# A minibinder at the strand edge of RuvC

The starting design was an 81-residue minibinder modelled against the bacterial crossover junction endodeoxyribonuclease RuvC, the enzyme that resolves Holliday junctions.

Target sequence: MRILGIDPGSLITGYGIVDGGGGKLVHVCDGSIATDSKKPIHERLGMIFDFLQVVLIDYIPDAVAIEDIFLAKNVKSAIMLGHARGVAILCAAKAGIPVFEYTPAKVKQSVVGYGNATKEQVQKMIKTLLKMPVVPKKDASDALAVAICHMHHYRHQTLVSRFTRYK

Starting design: HRALLEIRIPDRRDRERASAFLDRYLTELDGGGEVGTFMIHGENSRLRVLVTFRDRAAAERAARATKRAFPKARVRITPLP

Structure prediction before any mutation:
């Protein structure tokens, strides 16, 4: 199972890929896409799409995981996040890859063990879980976190299905 | 006019230093309007960076700066429409 996590943003979009085989989490890649802040939104969104498409073509993940817009501080922030998120979802959809969504609290709970963890605690746990030599940058760490969250959810659903089969 | 610079850092020992250098270098140039969109991509033991530039001269300057800092880096510049 190979999962691409995306942390969308109109200025900086983070991404990360993990493999789940033999009950282990394996880091495949991570990165960020920084757009030209002086360009209009439609040009920035086009570039996010193009670079994410390169990632999808190169790695061919089985699933894309993205955080939900669960709590926005203001309307403008919600709209800007929605733009970048919509582009990421569209990119996955055009590649025929299923998209899964998780709340920030679910992501933190899955990675650290509780939903109110700090960003720093999440970053440090990502380094540990994936055996990375350094703590990845914030945007890439958030993207890896949602990918791990989906991997854990996928494994849990598989276990539940096997259990109910004996009914 | 526009150009795509591709940078590959093949030496695993350079990855962290190269990522920090390129992130700082490209972020500073973004404020000056020379850099468009850039992607810094890390795969296990290698680093790949893709950068769009406003013009080829800016891409060539960035390529030279990268080679000066990381002599083993591989760089390629491709024109963009």
């Amino acid at each position: 199972m190979r999962i691409l996590g995306i942390d969308p943003g109109s200025l900086i979009t983070g991404y990360g890929i993990v493999d789940g085989g033999g009950g282990k989490l394996v880091h495949v890649c991570d990165g960020s896409i920084a757009t030209d802040s002086k360009k209009p939104i439609h040009e920035r969104l086009g570039m996010i799409f193009d670079f994410l498409q390169v990632v999808l073509i190169d790695y061919i993940p089985d699933a894309v995981a993205i955080e939900d817009i669960f709590l926005a501080k203001n309307v403008k922030s919600a709209i800007m996040l929605g733009h970048a998120r919509g582009v990421a979802i569209l990119c996955a959809a055009k590649a025929g890859i299923p998209v899964f969504e998780y709340t920030p609290a679910k992501v933190k709970q899955s990675v650290v063990g509780y939903g109110n963890a700090t960003k720093e605690q999440v970053q440090k746990m990502i380094k540990t879980l994936l055996k990375m030599p350094v703590v990845p940058k914030k945007d890439a760490s958030d993207a890896l976190a949602v990918a791990i969250c989906h991997m854990h959810h996928y494994r849990h659903q598989t276990l539940v299905s096997r259990f109910t089969r004996y009914k | 006019h526009r150009a795509l610079l591709e940078i590959r850092i093949p030496d695993r020992r350079d990855r962290e230093r190269a990522s920090a250098f390129l992130d700082r270098y490209l972020t500073e140039l973004d404020g000056g309007g020379e850099v468009g969109t850039f992607m810094i991509h890390g795969e296990n033991s290698r680093l790949r960076v893709l950068v769009t530039f406003r013009d080829r001269a800016a891409a060539e300057r960035a390529a030279r700066a990268t080679k000066r800092a990381f002599p083993k880096a591989r760089v390629r510049i491709t024109p963009l429409p």

All structures and binding effects described here were predicted by computation, and none was measured in an experiment.

The binder's second strand lay alongside a target strand, with backbone hydrogen bonds joining binder Phe38, Ile40 and Gly42 to target Ala34, Ser32 and Asp30, respectively. The alternating binder side chains Thr37, Met39, His41 and Glu43 covered a target surface running from Met47 and Phe51 to Tyr15 and Tyr59. From the binder's third strand, Leu50 met target Phe51 and Arg48 formed a salt bridge with target Asp58.

The binder's first helix added salt bridges from Arg15 to target Asp30 and from Asp23 to target Lys137. On the same helix, Glu16 rested against target Val134, and Asp30 lay near the similarly charged target Asp36.

Each step made one mutation in the parent sequence, meaning the best design up to that point, and was compared with it.

## The paired strand and flanking salt bridges

The first step, T37N, decreased predicted affinity sharply. Binder Thr37 had nestled against target Thr35, Met47 and Phe51, whereas the variant could not be placed reliably on the target. A polar amide probably suited this largely nonpolar spot poorly.

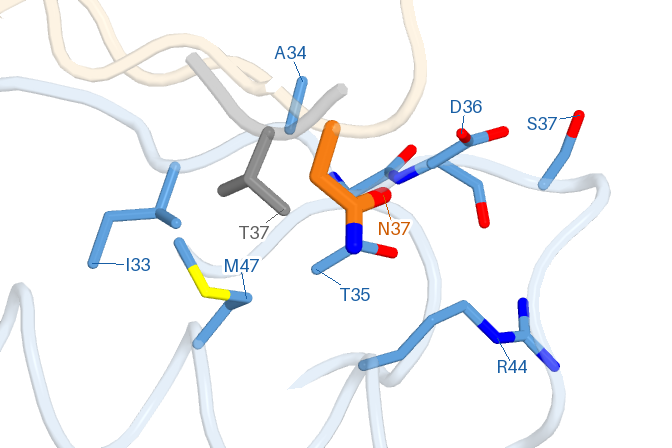
T37N laid onto the parent's pose, with the old side chain gray, the new one orange, and target residues including Thr35 and Met47 blue. Here and below, any dashes link polar atoms that lie close in one sampled model; a bond that most other predictions lack is treated as absent in the text.

D23E, in the first helix, brought a large decrease in predicted affinity. The aspartate had paired with target Lys137, and although glutamate kept the charge, no dependable binding mode emerged. Side-chain length may therefore have mattered here.

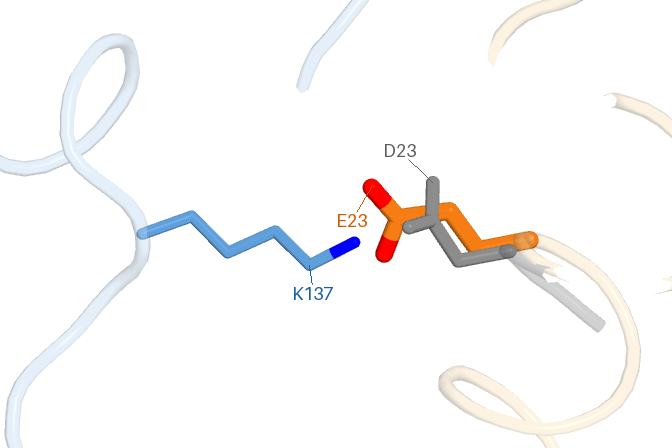
D23E overlaid on the parent's pose, beside target Lys137.

With R48F, in the third strand, predicted affinity decreased steeply. Phenylalanine could not supply the arginine's salt bridge to target Asp58, and the binder's position became uncertain. Losing that charge pair was a plausible cause.

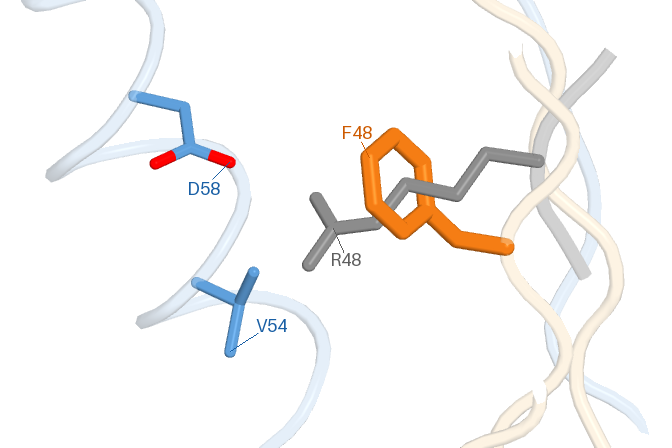
R48F superimposed on the parent's pose, with target Val54 and Asp58.

G36K, at the start of the second strand, greatly decreased predicted affinity. The glycine had only grazed target Ala34, Thr35 and Asp36, and the lysine variant had no well-defined placement. A long side chain may have crowded this end of the pairing, or the backbone may have needed glycine's flexibility.

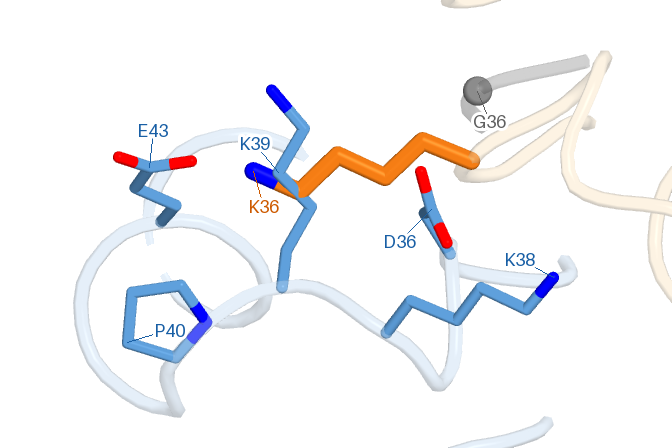
G36K laid onto the parent's pose, near target Asp36, Lys38, Lys39 and Glu43.

## The rim and the surface around the second strand

Predicted affinity decreased markedly with N44T, in the loop after the second strand. Binder Asn44 had made only glancing contact with target Val28, too little to explain why the variant lacked a reliable pose. Asparagine adopts turn conformations that threonine disfavors, so the cost may have arisen within the binder.

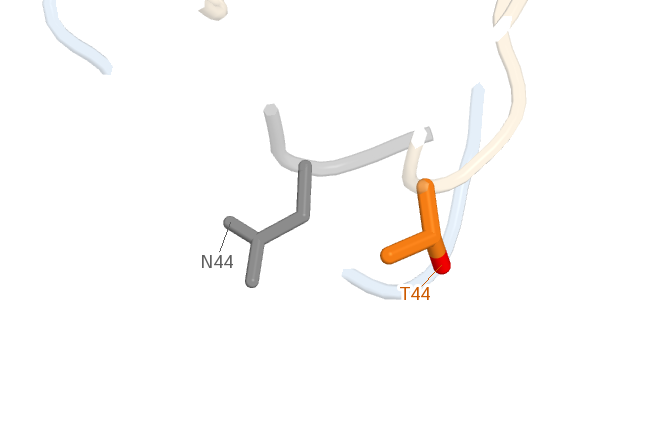
N44T overlaid on the parent's pose, with no target residue near enough to draw.

The next step, G32E at the end of the first helix, gave a large decrease in predicted affinity. The glycine had no consistent contact with the target, and the variant's complex was uncertain. Contacts offered no explanation, though helices often end on a backbone shape best suited to glycine.

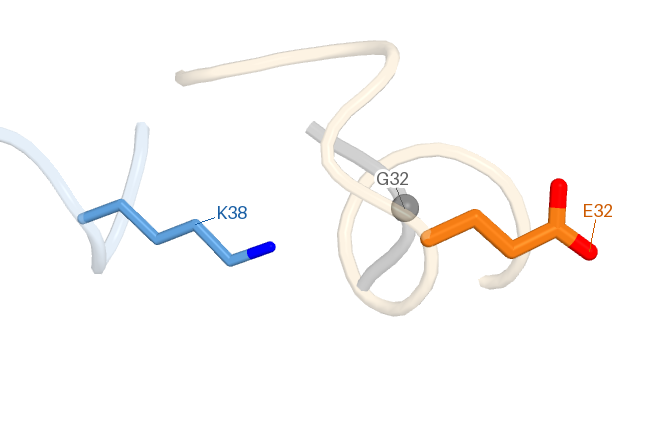
G32E superimposed on the parent's pose, near target Lys38.

G33E, in the adjoining loop, decreased predicted affinity strongly. Binder Gly33 had just brushed target Lys38. Despite that nearby positive charge, the glutamate variant found no convincing placement, perhaps because the loop depended on glycine to turn.

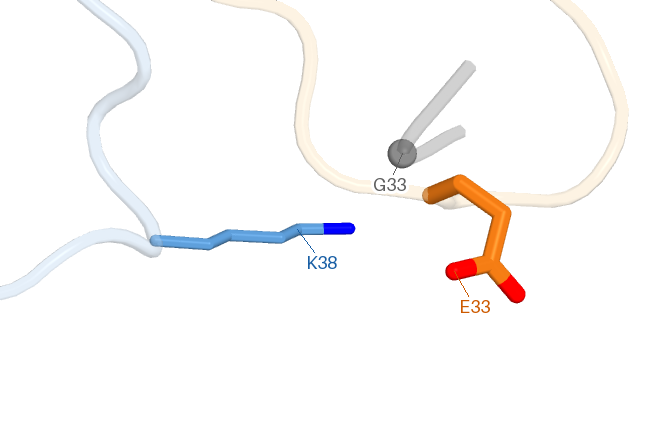
G33E laid onto the parent's pose, beside target Lys38.

For H41F, in the second strand, the decrease in predicted affinity was large. The histidine had lain against target Tyr15, Cys29 and Tyr59 and hydrogen-bonded to both tyrosines. Phenylalanine offered a ring without the nitrogens needed for those bonds, which may explain why its complex could not be modelled with confidence.

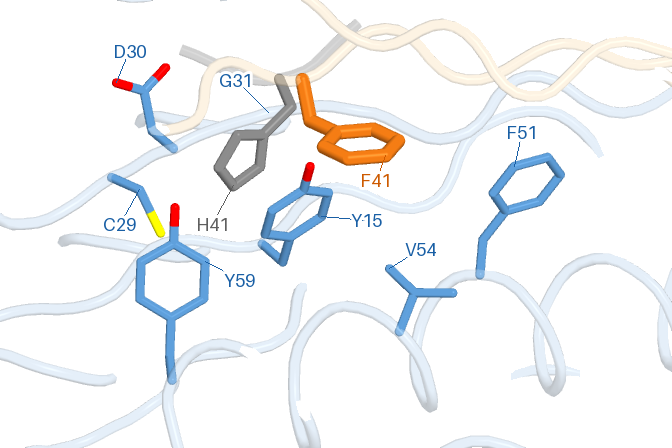
H41F overlaid on the parent's pose, among target Tyr15, Cys29, Phe51 and Tyr59.

G36R decreased predicted affinity, though less severely than lysine had at this position. Glycine's faint contacts with target Ala34 to Asp36 again gave way to an uncertain pose. Together, the two variants suggested that the start of the strand tolerated long, positive side chains poorly.

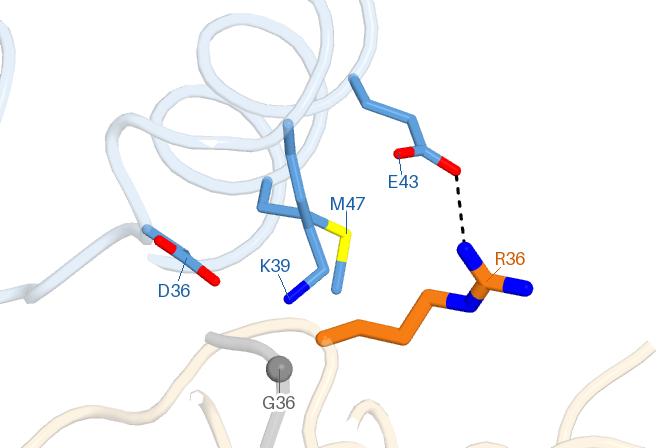
G36R with target Asp36, Lys39, Glu43 and Met47.

A steep decrease in predicted affinity followed D23R. It replaced the helix's acidic partner for target Lys137 with a positive residue, and the binder had no trustworthy placement. Repulsion was plausible, but given the glutamate result, the site seemed to favor aspartate's short reach as well as its charge.

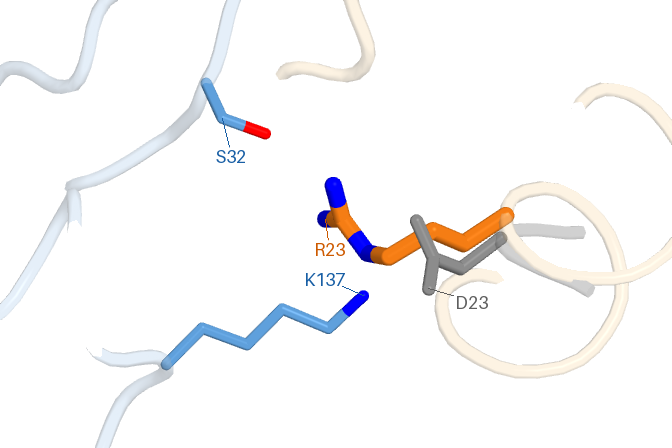
D23R superimposed on the parent's pose, with target Ser32 and Lys137.

T37A increased predicted affinity greatly, and this variant replaced the starting design as the parent sequence. Alanine kept threonine's contacts with target Thr35 and Met47, though not a steady one with Phe51. Nearby, binder Gly36 gained a backbone hydrogen bond with target Asp36, and binder Asp30 came to rest against that same residue, while binder Glu16 lost touch with target Val134. A small nonpolar side chain probably let the strands pair further along, which would also fit the poor result with the larger, more polar asparagine.

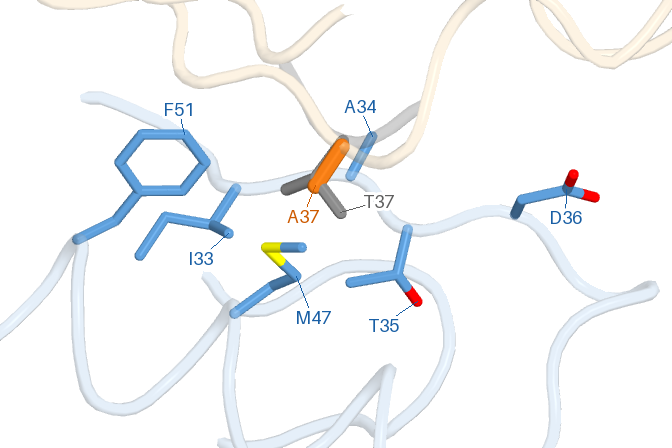
T37A among target Ile33, Ala34, Thr35, Asp36, Met47 and Phe51.

At the far end of the second strand, E43K decreased predicted affinity relative to the new parent. The glutamate had touched target Cys29 and Tyr59 and formed a hydrogen bond with the tyrosine. Lysine still leaned on Tyr59 but lost both that bond and the Cys29 contact.

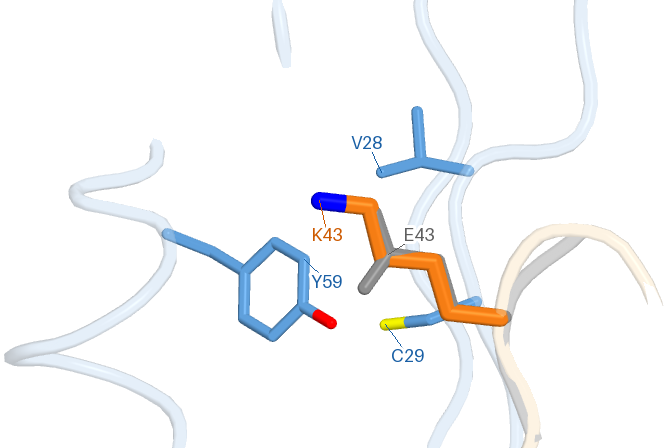
E43K beside target Val28, Cys29 and Tyr59.

Predicted affinity decreased with E43R as well, so the binder kept Glu43. Arginine preserved the packing against target Cys29 and Tyr59, but not the hydrogen bond. Both replacements thus pointed to the value of a carboxylate that could accept a bond from the tyrosine hydroxyl, although the reversal of charge could also have contributed.

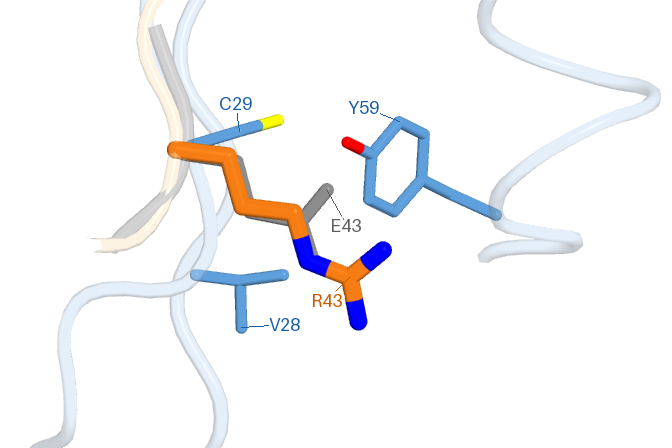
E43R with target Val28, Cys29 and Tyr59.

## The first helix and the neighboring strand

D30M, late in the first helix, increased predicted affinity and was carried forward alongside T37A. Binder Asp30 had pressed against target Asp36, bringing negative charges together, whereas methionine lay against target Thr35 and Asp36 with no charge. Relief of that repulsion was a likely benefit. Elsewhere, binder Glu16 regained its contact with target Val134 but also came near the negative charge of target Asp30.

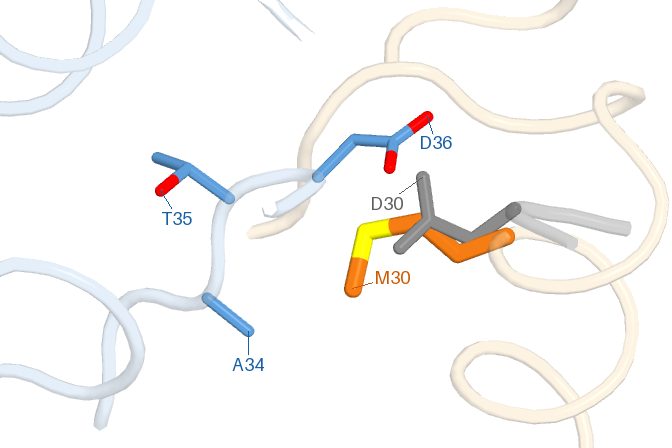
D30M next to target Ala34, Thr35 and Asp36.

I40Y, in the middle of the second strand, left predicted affinity about the same and was not retained. Tyrosine kept isoleucine's backbone pairing with target Ser32 and added a hydrogen bond from its backbone to target Tyr15. Binder Glu16 moved away from target Asp30, but binder Glu43 lost contact with target Cys29, and binder Ala37 lost an intermittent contact with target Phe51. These gains and losses may have cancelled out.

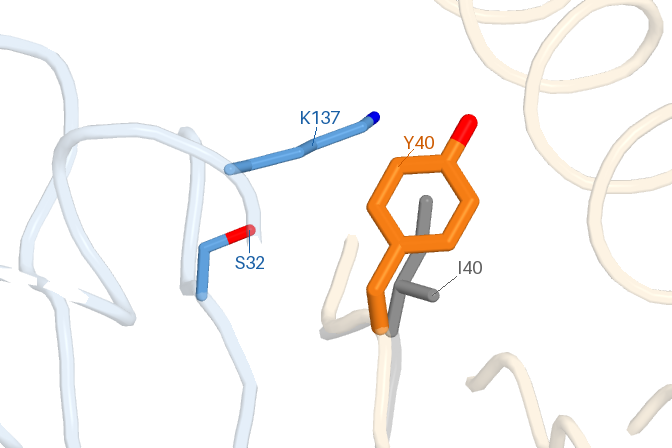
I40Y with target Ser32 and Lys137.

M30Y produced no clear change in predicted affinity, so methionine stayed in the parent sequence. Tyrosine covered target Thr35 and Asp36 as methionine had, and added a hydrogen bond to the backbone of target Ala34. The backbone of binder Gly31 lost a hydrogen bond to target Lys38, and binder Glu16 no longer approached target Asp30. The similar showing of two different neutral residues suggested that removing the acid mattered more than the exact replacement.

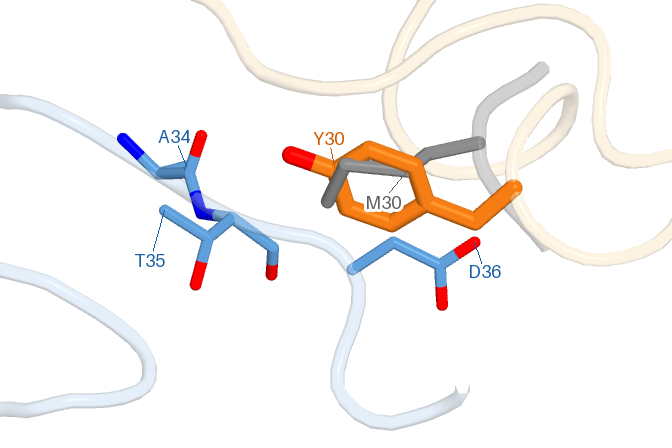
M30Y beside target Ala34, Thr35 and Asp36.

With R12L, near the start of the first helix, predicted affinity was essentially unchanged, and the mutation was not kept. Arginine had rested against target Pro133 in the parent, and leucine did the same. The positive charge appeared to contribute little there.

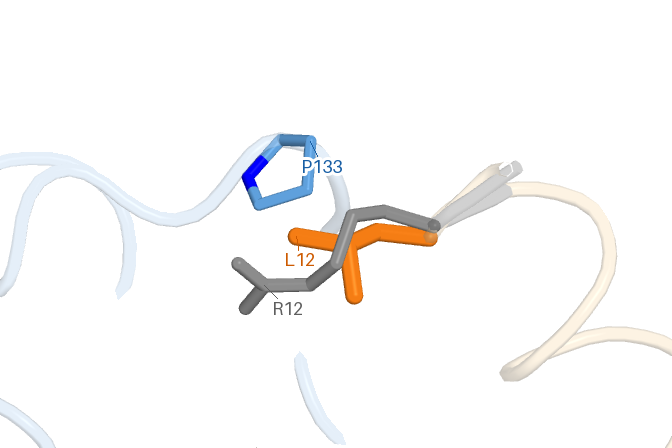
R12L next to target Pro133.

R12F increased predicted affinity and entered the parent sequence. Unlike the arginine beside target Pro133, phenylalanine made no lasting contact with the target. Binder Glu16 was no longer near the like charge of target Asp30, while the hydrogen bond from binder Gly31 to target Lys38 and the contact between binder Ala37 and target Phe51 disappeared. These contacts did not explain the increase, since the same Glu16 change had accompanied steps with no benefit.

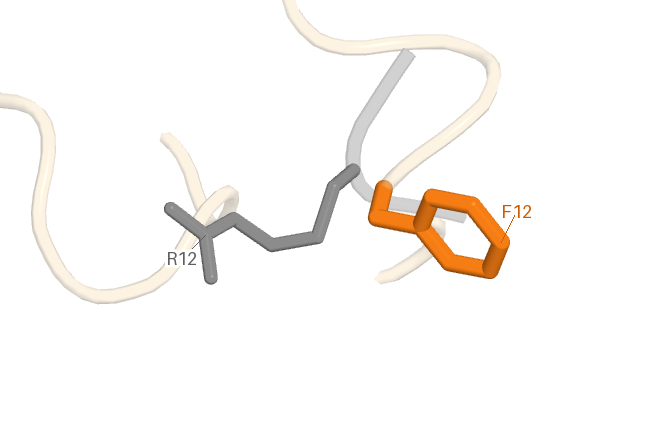
R12F with the old binder laid onto the new pose and no target residue close enough to draw.

## The interface as a whole

The best design combined R12F, D30M and T37A. Its predicted affinity was far higher than that of the starting design, and its interface was modelled with confidence.

Final design: HRALLEIRIPDFRDRERASAFLDRYLTELMGGGEVGAFMIHGENSRLRVLVTFRDRAAAERAARATKRAFPKARVRITPLP

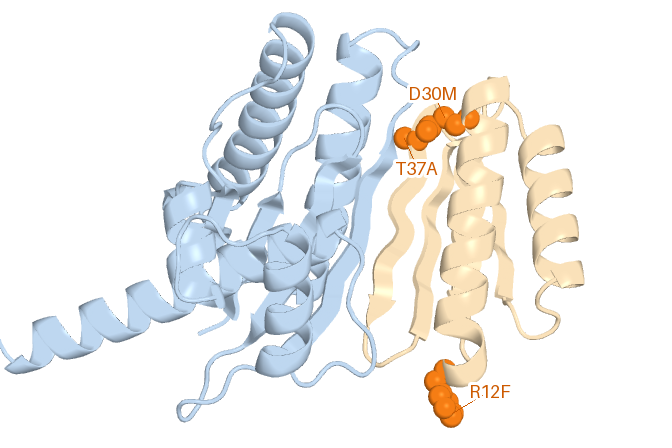
The final complex, with the target pale blue, the binder pale orange, and side chains that differ from the start as orange spheres.

The predictions favored a binder strand whose backbone, at positions 36, 38, 40 and 42, paired with target Asp36, Ala34, Ser32 and Asp30. Along that strand they preferred glycine at 36 and a small nonpolar alanine at 37, while position 40 accepted isoleucine or tyrosine. Binder His41 and Glu43 supplied polar groups that could hydrogen-bond with the target's tyrosines. Binder Met39, Leu50 and Thr52 covered the hydrophobic patch around target Ile33, Met47 and Phe51, though none of those positions was varied.

Around this core, the predictions favored binder Asp23 opposite target Lys137, binder Arg48 opposite target Asp58, and a sizeable neutral residue at binder position 30. The salt bridge from binder Arg15 to target Asp30 persisted but went untested, and phenylalanine was preferred at binder position 12 for reasons that remained unclear.

On the binder, the predictions weighed against an acid at 30, asparagine at 37, positive residues at 36 or 43, longer side chains at 23, and phenylalanine in place of the polar groups at 41 or 48. They also favored leaving Gly32, Gly33 and Asn44 in place, however little these touched the target.